# Designing a nanobody against a Sesamum BTB/POZ protein

Target, a BTB/POZ domain-containing protein from Sesamum: MQSSTESDNNTCRIELRRTGIAAGVPVQRKSSQRKVEKHVYSLSIAADKYEIPFLQKFCEHHMLGSLNSSNALDVLEISDTCSNQSLKETALNFIVRNMEDIVFSARFDAFALKNPHLTVQITRASFMDIRNRRAGV

Starting nanobody (VHH): QVQLVESGGGLVQAGGSLRLSCAASGYIESIIAMGWYRQAPGKERELVAGIILIYDELYYADSVKGRFTISRDNAKNTVYLQMNSLKPEDTAVYYCAALPDDPSPKLYWGQGTQVTVSS

Folding the sequences together gives this model.
Amino acid sequence: MQSSTESDNNTCRIELRRTGIAAGVPVQRKSSQRKVEKHVYSLSIAADKYEIPFLQKFCEHHMLGSLNSSNALDVLEISDTCSNQSLKETALNFIVRNMEDIVFSARFDAFALKNPHLTVQITRASFMDIRNRRAGV
Amino acid sequence: QVQLVESGGGLVQAGGSLRLSCAASGYIESIIAMGWYRQAPGKERELVAGIILIYDELYYADSVKGRFTISRDNAKNTVYLQMNSLKPEDTAVYYCAALPDDPSPKLYWGQGTQVTVSS
Repeated sequence: MQSSTESDNNTCRIELRRTGIAAGVPVQRKSSQRKVEKHVYSLSIAADKYEIPFLQKFCEHHMLGSLNSSNALDVLEISDTCSNQSLKETALNFIVRNMEDIVFSARFDAFALKNPHLTVQITRASFMDIRNRRAGV
Repeated sequence: QVQLVESGGGLVQAGGSLRLSCAASGYIESIIAMGWYRQAPGKERELVAGIILIYDELYYADSVKGRFTISRDNAKNTVYLQMNSLKPEDTAVYYCAALPDDPSPKLYWGQGTQVTVSS
């Protein structure tokens, strides 16, 4: 709503990297946090369906903070289902930068059968990345 | 299954205060978010305030910001809505809602509690 996040003035990116998902340190109520992480995709769909803005933002923040090669296709799929263009672009960029790990996985075969339009988007994004690197050399 | 019971509604003069309570019971360990909705006669139900319980992230509708405060007591599995500076347009049935984080999330609703603000 009011984008008070700009008024925070701190380097939130630096703080997020320091707390790092790789460190696993922020988890204090592990069973509750595992439940949230286990169902975040279903919650994101529910938050979109019931138009619950603070839950939509929470789910988006969680998916952005936990993005990795094993979940990037799921995040892309959720971003499309929820019509979240910012999340979609972030997921696409991540997939392109980690292409070998992701597209040679068995998960990708199932993903491509279910989501031919997103597979087209991944293909186009990877080609544009190759062209951009050629141009910048 | 989750059961929600609201209390604390009633009749109050404009400018007054009320505190609503919502007690949750049943399979409450899976609840990720709770909120207060209201429905005035002839209007659709609208979200008034919400909380993501694990992170204490709060939401308020613009019409109630600065006047209403959502809070919780985890020891009693209860969420509150403190309503200050009440106006006649706040007159509505207030409903508590809860969202579990299970694989097929579904909103659970309480029975509602009437709030009437007289001028």

The site is mostly helical, with a largely hydrophobic face that includes target Val36, His39, Leu43, Ala46, Tyr50, Phe54, Leu55 and Phe58. Of the starting binder's three loops, CDR1 meets target Leu43, CDR2 covers Val36, Phe54, Leu55 and Phe58, and CDR3 lies along His39, Ala46 and Tyr50.

Numbering is sequential along each chain and follows no antibody scheme. Each round mutates the incumbent, the best design so far, and its mutations carry forward only if they improve on it. All structures and outcomes here are computed, and none has been confirmed by experiment.

## Round 1

What do I32F in CDR1 and I52V and Y59L in CDR2 do?

Prediction: The variant is predicted to bind worse. In the starting design, binder Ile32 rests on target Leu43, while binder Ile52 and Tyr59 both meet target Phe54. The variant cannot be placed reliably, so its contacts offer no explanation.

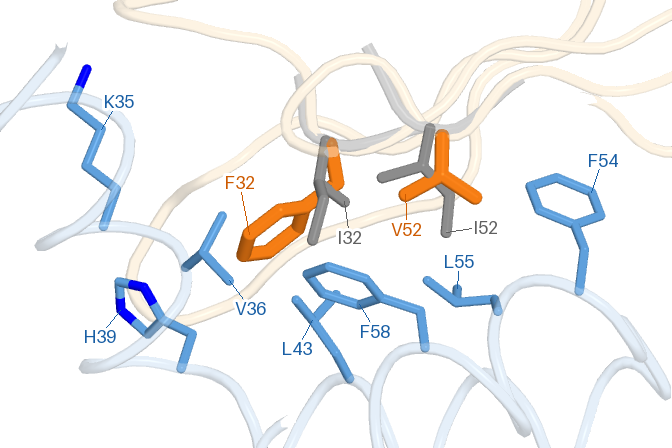
I52V and I32F, with old side chains gray and new ones orange, near target Leu43, Phe54, Leu55 and Phe58 in blue. Only one of the repeated predictions is pictured each time, with dashes for its possible hydrogen bonds; some don't hold up in repeat predictions, and the text doesn't count them.

## Round 2

How does Y55L in CDR2 fare with P103T and P105S in CDR3?

Prediction: The calculation disfavors the set. Binder Tyr55 originally lies against target Phe58 and binder Pro105 against target Ala46, while binder Pro103 has no stable contact. The new binding position is uncertain, but removing two prolines may loosen CDR3.

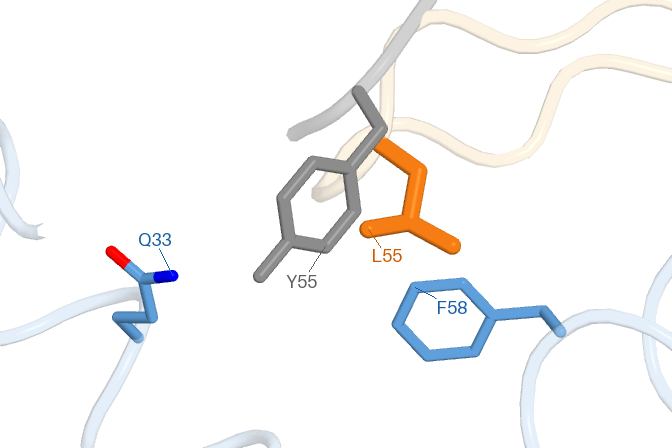
Y55L beside target Gln33 and Phe58.

## Round 3

What follows from S30N in CDR1 with G50Y and Y59T in CDR2?

Prediction: This design is predicted to bind far worse. Of the original residues, only binder Tyr59 steadily touches the target, at Phe54. No dependable pose emerges. Losing that ring, or crowding a tyrosine into a glycine's space, could be responsible.

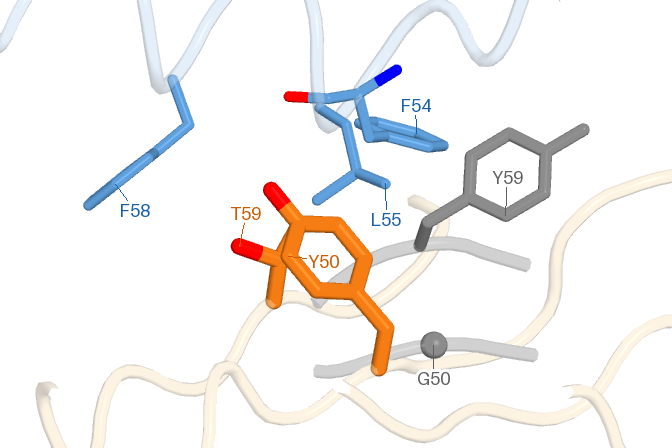
G50Y and Y59T near target Phe54, Leu55 and Phe58.

## Round 4

What happens with I54S and E57D in CDR2 and L99Y in CDR3?

Prediction: The combination is disfavored by the calculation. Binder Ile54, Glu57 and Leu99 start out against target Val36, Phe58 and Ala46, respectively. Shortening the first two and enlarging the third may spoil that fit, though the new pose is too uncertain to tell.

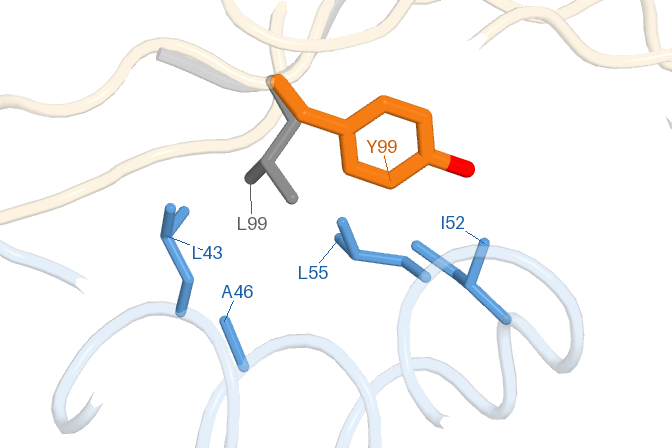
L99Y among target Leu43, Ala46, Ile52 and Leu55.

## Round 5

What does I52L in CDR2 do alone?

Prediction: The variant is predicted to bind better and becomes the incumbent. Binder Ile52 touches target Phe54, Leu55 and Phe58, and leucine keeps only the phenylalanines. As the pose shifts, binder Tyr59 reaches target Pro53, binder Leu99 reaches target Tyr50, and the binder's framework Tyr37 hydrogen-bonds to the backbone of that same Tyr50. Moving the side chain's branch point probably lets the wider interface settle.

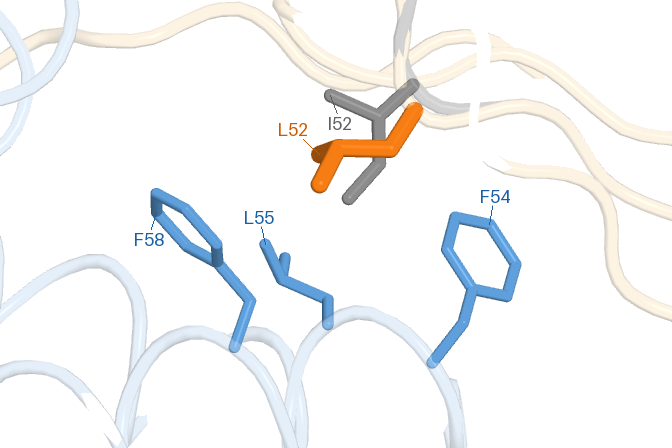
I52L beside target Phe54, Leu55 and Phe58.

## Round 6

What is the effect of I54E and E57I in CDR2 with D101L in CDR3?

Prediction: The design is predicted to bind about as well, so the incumbent stays. Before the change, binder Ile54 grazes target Val36, binder Glu57 has no steady partner, and binder Asp101 hydrogen-bonds to target His39. The variant sits differently, with Glu54 on target Ile21 and Ala22, Ile57 on target His62, and Leu101 on target Leu16 and Arg17.

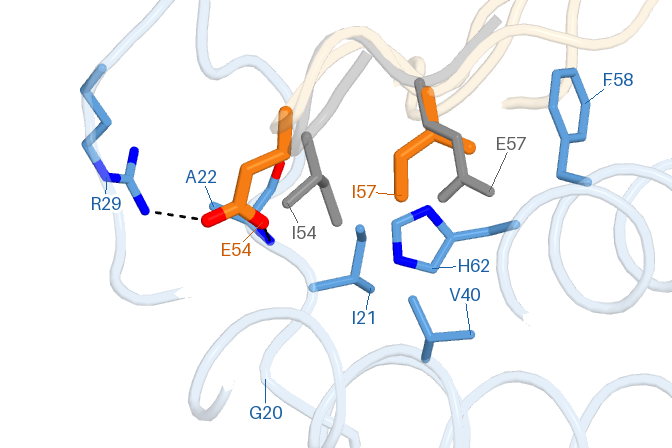
I54E and E57I with target Ile21, Ala22, Phe58 and His62.

## Round 7

How do E29D in CDR1 and D102Y and K106P in CDR3 compare with the incumbent?

Prediction: They are strongly disfavored by the calculation. These positions touch the target lightly at most, before or after, so the cost seems indirect. The pose shifts, parting binder Ala33 from target Phe54 and binder Leu99 from target Tyr50, and breaking the hydrogen bond from binder Pro103's backbone to target Ser42.

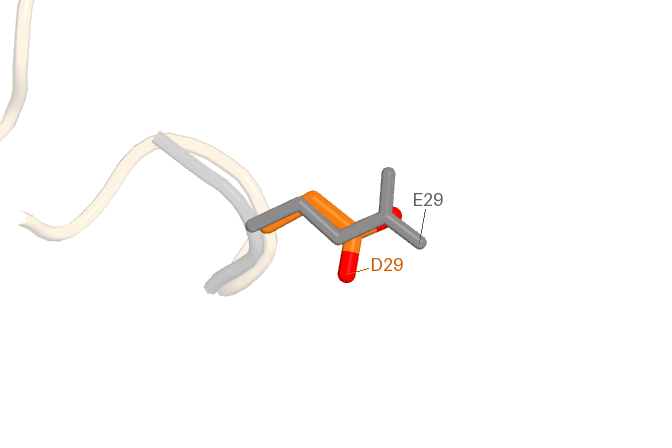
E29D, with no target residue close enough to draw.

## Round 8

What does L107F in CDR3 do by itself?

Prediction: The mutant is predicted to bind far worse. Binder Leu107 nestles against target Tyr50 and hydrogen-bonds to it through the backbone. With phenylalanine there is no trustworthy pose. Both residues are hydrophobic, which suggests that leucine's shape matters here.

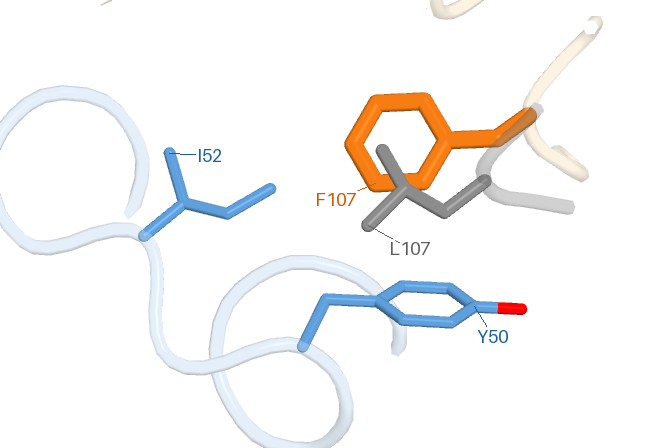
L107F beside target Tyr50 and Ile52.

## Round 9

What if L107F comes with L99F in CDR3 and Y59L in CDR2?

Prediction: The calculation strongly disfavors the trio. In the incumbent, Tyr59 covers target Pro53 and Phe54, while binder Leu99 and Leu107 share target Tyr50. The variant's placement is unresolved, and L107F alone could account for the loss.

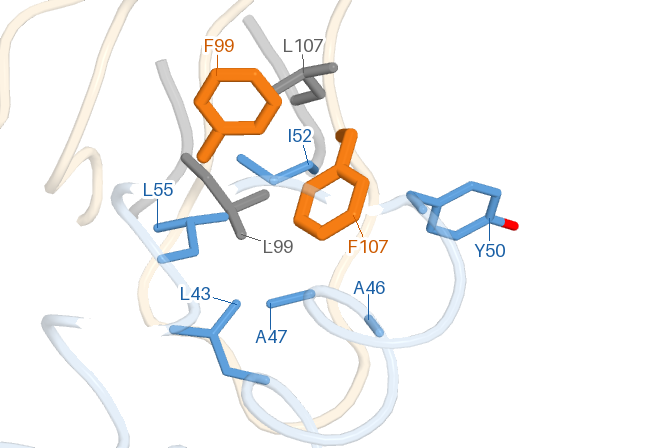
L107F and L99F near target Leu43, Ala46, Tyr50 and Ile52.

## Round 10

How do the same positions respond to Y59K, L99K and L107S?

Prediction: The result is predicted to bind far worse. Charged or polar side chains replace those covering target Ala46, Tyr50, Pro53 and Phe54. The new contacts cannot be established, but burying lysines on this nonpolar surface is likely to be costly.

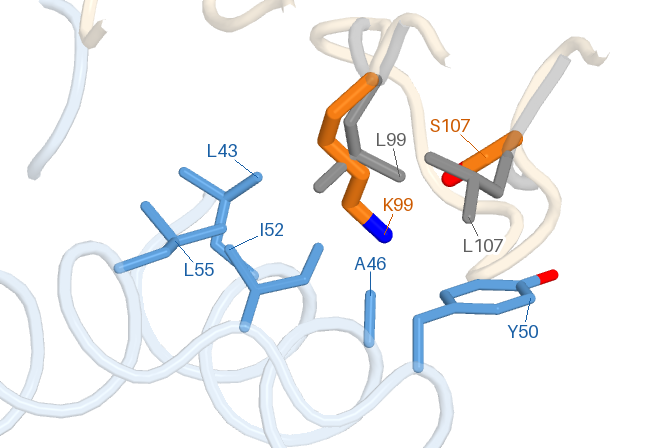
L99K and L107S near target Ala46, Tyr50 and Ile52.

## Round 11

What comes of Y55E in CDR2 with L99F and P103S in CDR3?

Prediction: This set is strongly disfavored by the calculation. Binder Glu55 still touches target Phe58, but binder Phe99 leaves target Tyr50 to sit among Leu43, Ala46, Ile52 and Leu55. Binder Ser103 lacks the proline's contacts with target His39 and Ser42. Binder Tyr37 and Leu107 also lose their hydrogen bonds to target Tyr50, suggesting that the extra packing cannot replace that anchor.

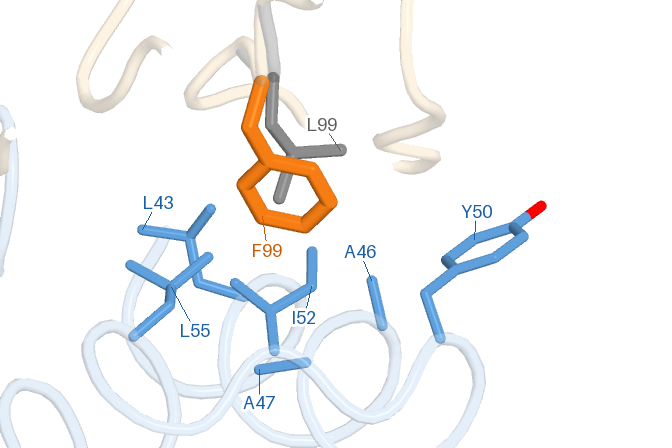
L99F among target Leu43, Ala46, Tyr50, Ile52 and Leu55.

## Round 12

What does L107R in CDR3 do alone?

Prediction: The variant is predicted to bind worse. Like leucine, binder Arg107 lies against target Tyr50 and makes the backbone hydrogen bond, though the overall pose differs. These contacts do not explain the decline, but a charged side chain may suit the spot less well.

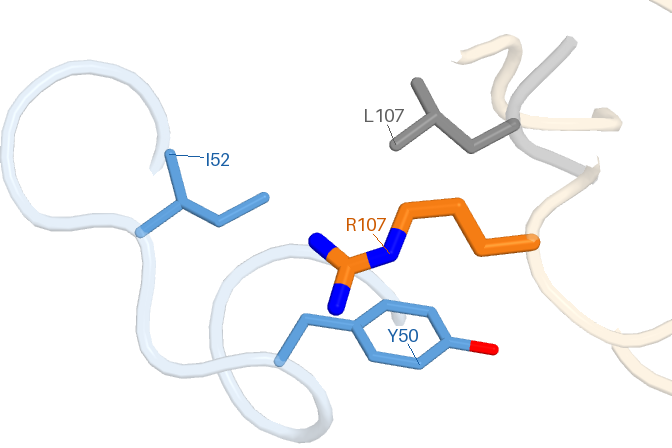
L107R beside target Tyr50 and Ile52.

## Round 13

How does Y55K in CDR2 fare with L99Y and L107M in CDR3?

Prediction: The calculation strongly disfavors them. The replaced binder residues cover target Phe58, Ala46 and Tyr50, so both ends of the hydrophobic face are affected. No reliable pose shows which mutation matters most.

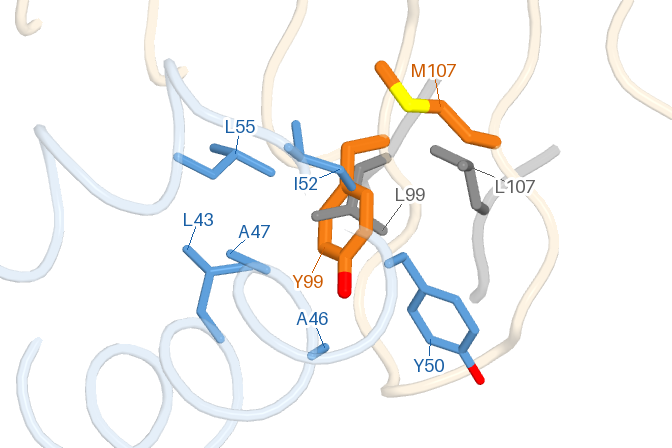
L99Y and L107M near target Leu43, Ala46 and Tyr50.

## Round 14

What happens with E29D in CDR1 and D102N and P105L in CDR3?

Prediction: This design is predicted to bind far worse. Binder Glu29 and Asp102 make little or no contact, whereas binder Pro105 fits against target Ser42, Leu43 and Ala46. Losing its compact, rigid ring is a plausible cause, but the variant's pose is uncertain.

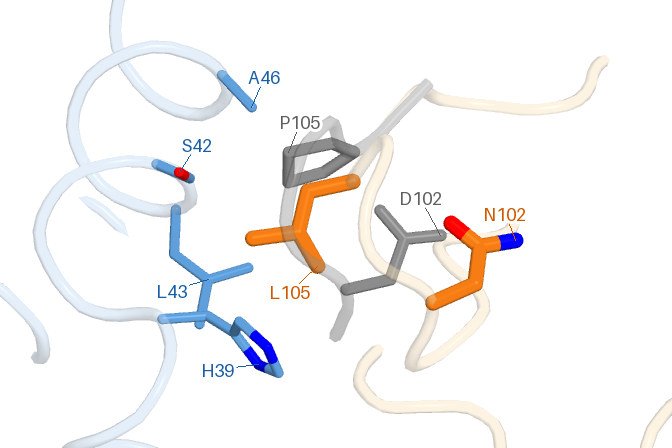
P105L and D102N near target His39, Ser42, Leu43 and Ala46.

## Round 15

What do A33V in CDR1, I54E in CDR2 and D101L in CDR3 do together?

Prediction: They are favored by the calculation and join I52L in the incumbent. Binder Val33 keeps alanine's contact with target Phe54 and adds Leu55. Binder Glu54 trades a glancing touch on target Val36 for hydrogen bonds with target Ser32 and Gln33. Binder Leu101 gives up aspartate's hydrogen bond to target His39 and lies across target Lys35, Val36, His39 and Leu43, whose nonpolar parts plausibly suit leucine.

In the shifted pose, binder Tyr55 gains target Gln33, while binder Pro103 leaves target His39 and Ser42. I54E and D101L bring no gain alongside E57I in round 6, so context appears to matter, and no single mutation can take the credit.

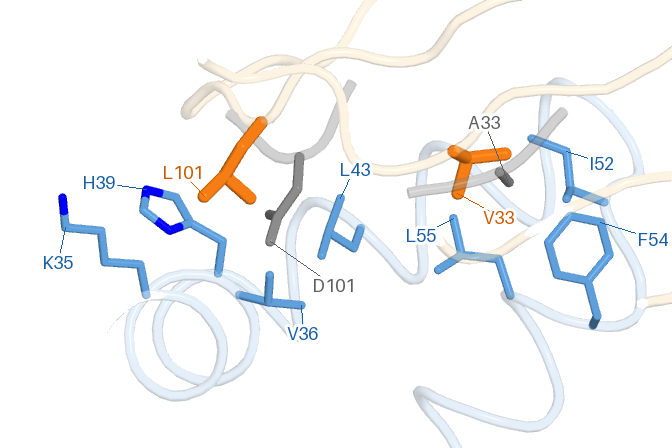
D101L and A33V with target Lys35, Val36, His39, Leu43, Phe54 and Leu55.

## Round 16

What is the effect of I28T in CDR1, L58I in CDR2 and P100A in CDR3?

Prediction: The variant is predicted to bind better, and all three mutations carry forward. None of these positions steadily touches the target before or after, so they may act through loop shape. As the pose shifts, binder Ile32 meets target Lys35, and the backbone of binder Glu29 hydrogen-bonds to that lysine. Binder Glu54 moves from target Ser32 and Gln33 to Arg34.

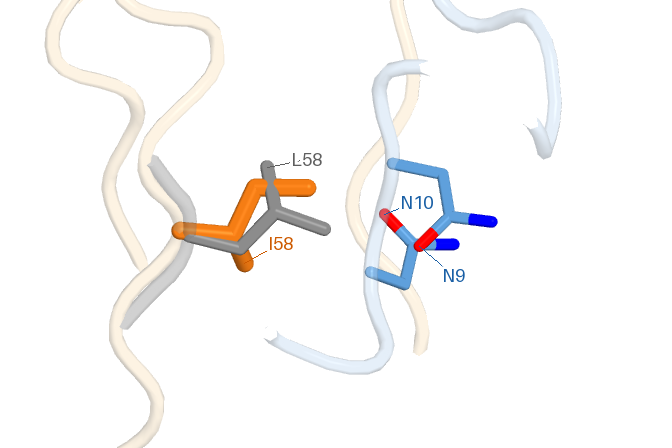
L58I with target Asn9 and Asn10.

## Round 17

How do I51N and Y59L in CDR2 fare with L99I in CDR3?

Prediction: The set is strongly disfavored by the calculation. Binder position 51 still only brushes target Phe54, and binder Leu59 stays on that ring. Binder Ile99 keeps target Tyr50 but swaps target Ala46 for Ile52. The shifted pose separates binder Ile32 from target Leu43 and binder Leu47 from target Phe54, and this lost packing may explain the drop.

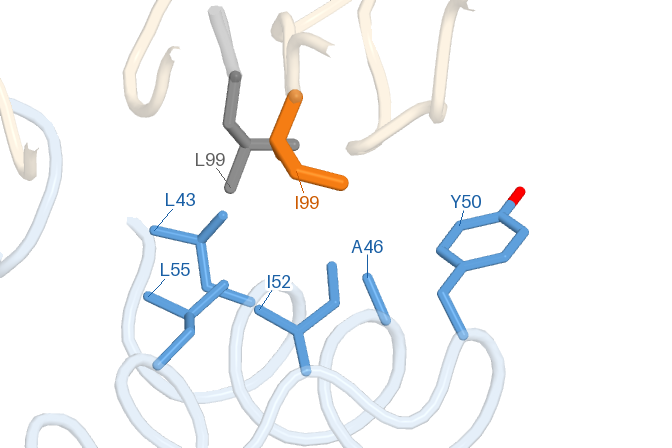
L99I among target Ala46, Tyr50 and Ile52.

## Round 18

What follows from E29Y in CDR1 with E57W and Y59I in CDR2?

Prediction: The variant is predicted to bind far worse. In a different pose, binder Tyr29 lacks the backbone hydrogen bond to target Lys35. Binder Trp57, replacing a barely engaged glutamate, rests on target Phe58 and His62, while binder Ile59 keeps target Phe54 and adds Lys57 and Phe58. The added packing apparently does not make up for the rearrangement.

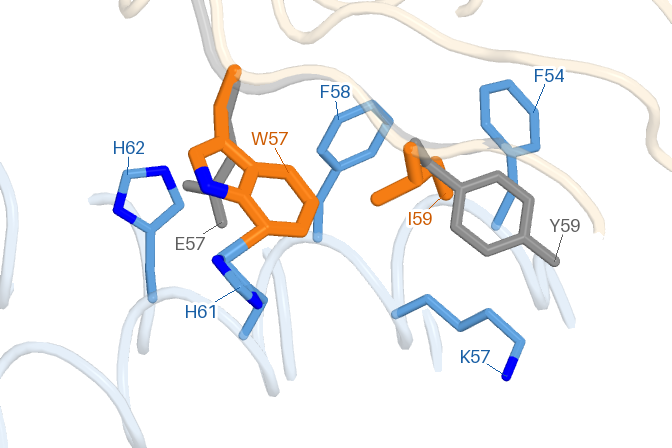
E57W and Y59I near target Phe54, Lys57, Phe58 and His62.

## Which design comes out best?

The round 16 design, carrying I28T, A33V, I52L, I54E, L58I, P100A and D101L, is predicted to bind far better than the start, and its interface is modelled with confidence.

Final sequence: QVQLVESGGGLVQAGGSLRLSCAASGYTESIIVMGWYRQAPGKERELVAGILLEYDEIYYADSVKGRFTISRDNAKNTVYLQMNSLKPEDTAVYYCAALALDPSPKLYWGQGTQVTVSS

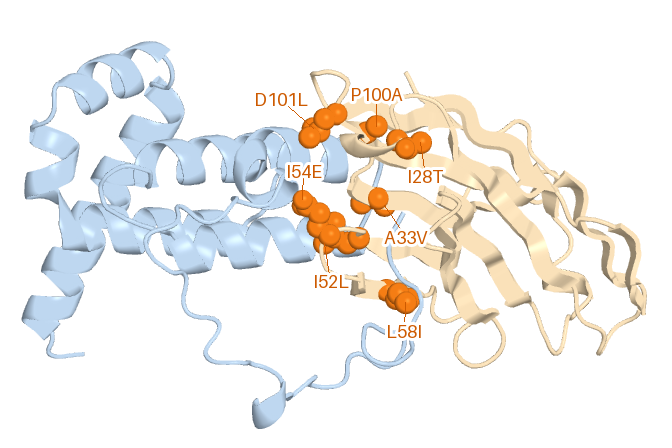
The final complex, with the target pale blue, the binder pale orange and the side chains that differ from the start as orange spheres.

## What does this target want from a binder?

The predictions favor closely fitted hydrophobic cover. Binder Val33, Leu47, Leu52 and Tyr59 surround target Phe54, and binder Leu52 and Tyr55 meet target Phe58. Binder Ile32, Leu101 and Pro105 gather on target Leu43, while binder Leu99 and Leu107 hold target Tyr50. Polar groups suit the edge, where binder Glu54 hydrogen-bonds to the backbone of target Lys35 and Val36, binder Tyr55 to target Glu37, and binder Glu29's backbone to target Lys35.

The clearest computed preferences, each isolated by a single mutation, are for leucine over isoleucine at binder position 52 and for leucine over phenylalanine or arginine at 107. The predictions also favor keeping binder Tyr55, Tyr59, Leu99 and Pro105: every variant replacing one is disfavored, though always alongside other mutations. They argue against aromatic bulk or charge at binder positions 99 and 107, and against assuming that loop residues with little target contact can be changed without effect.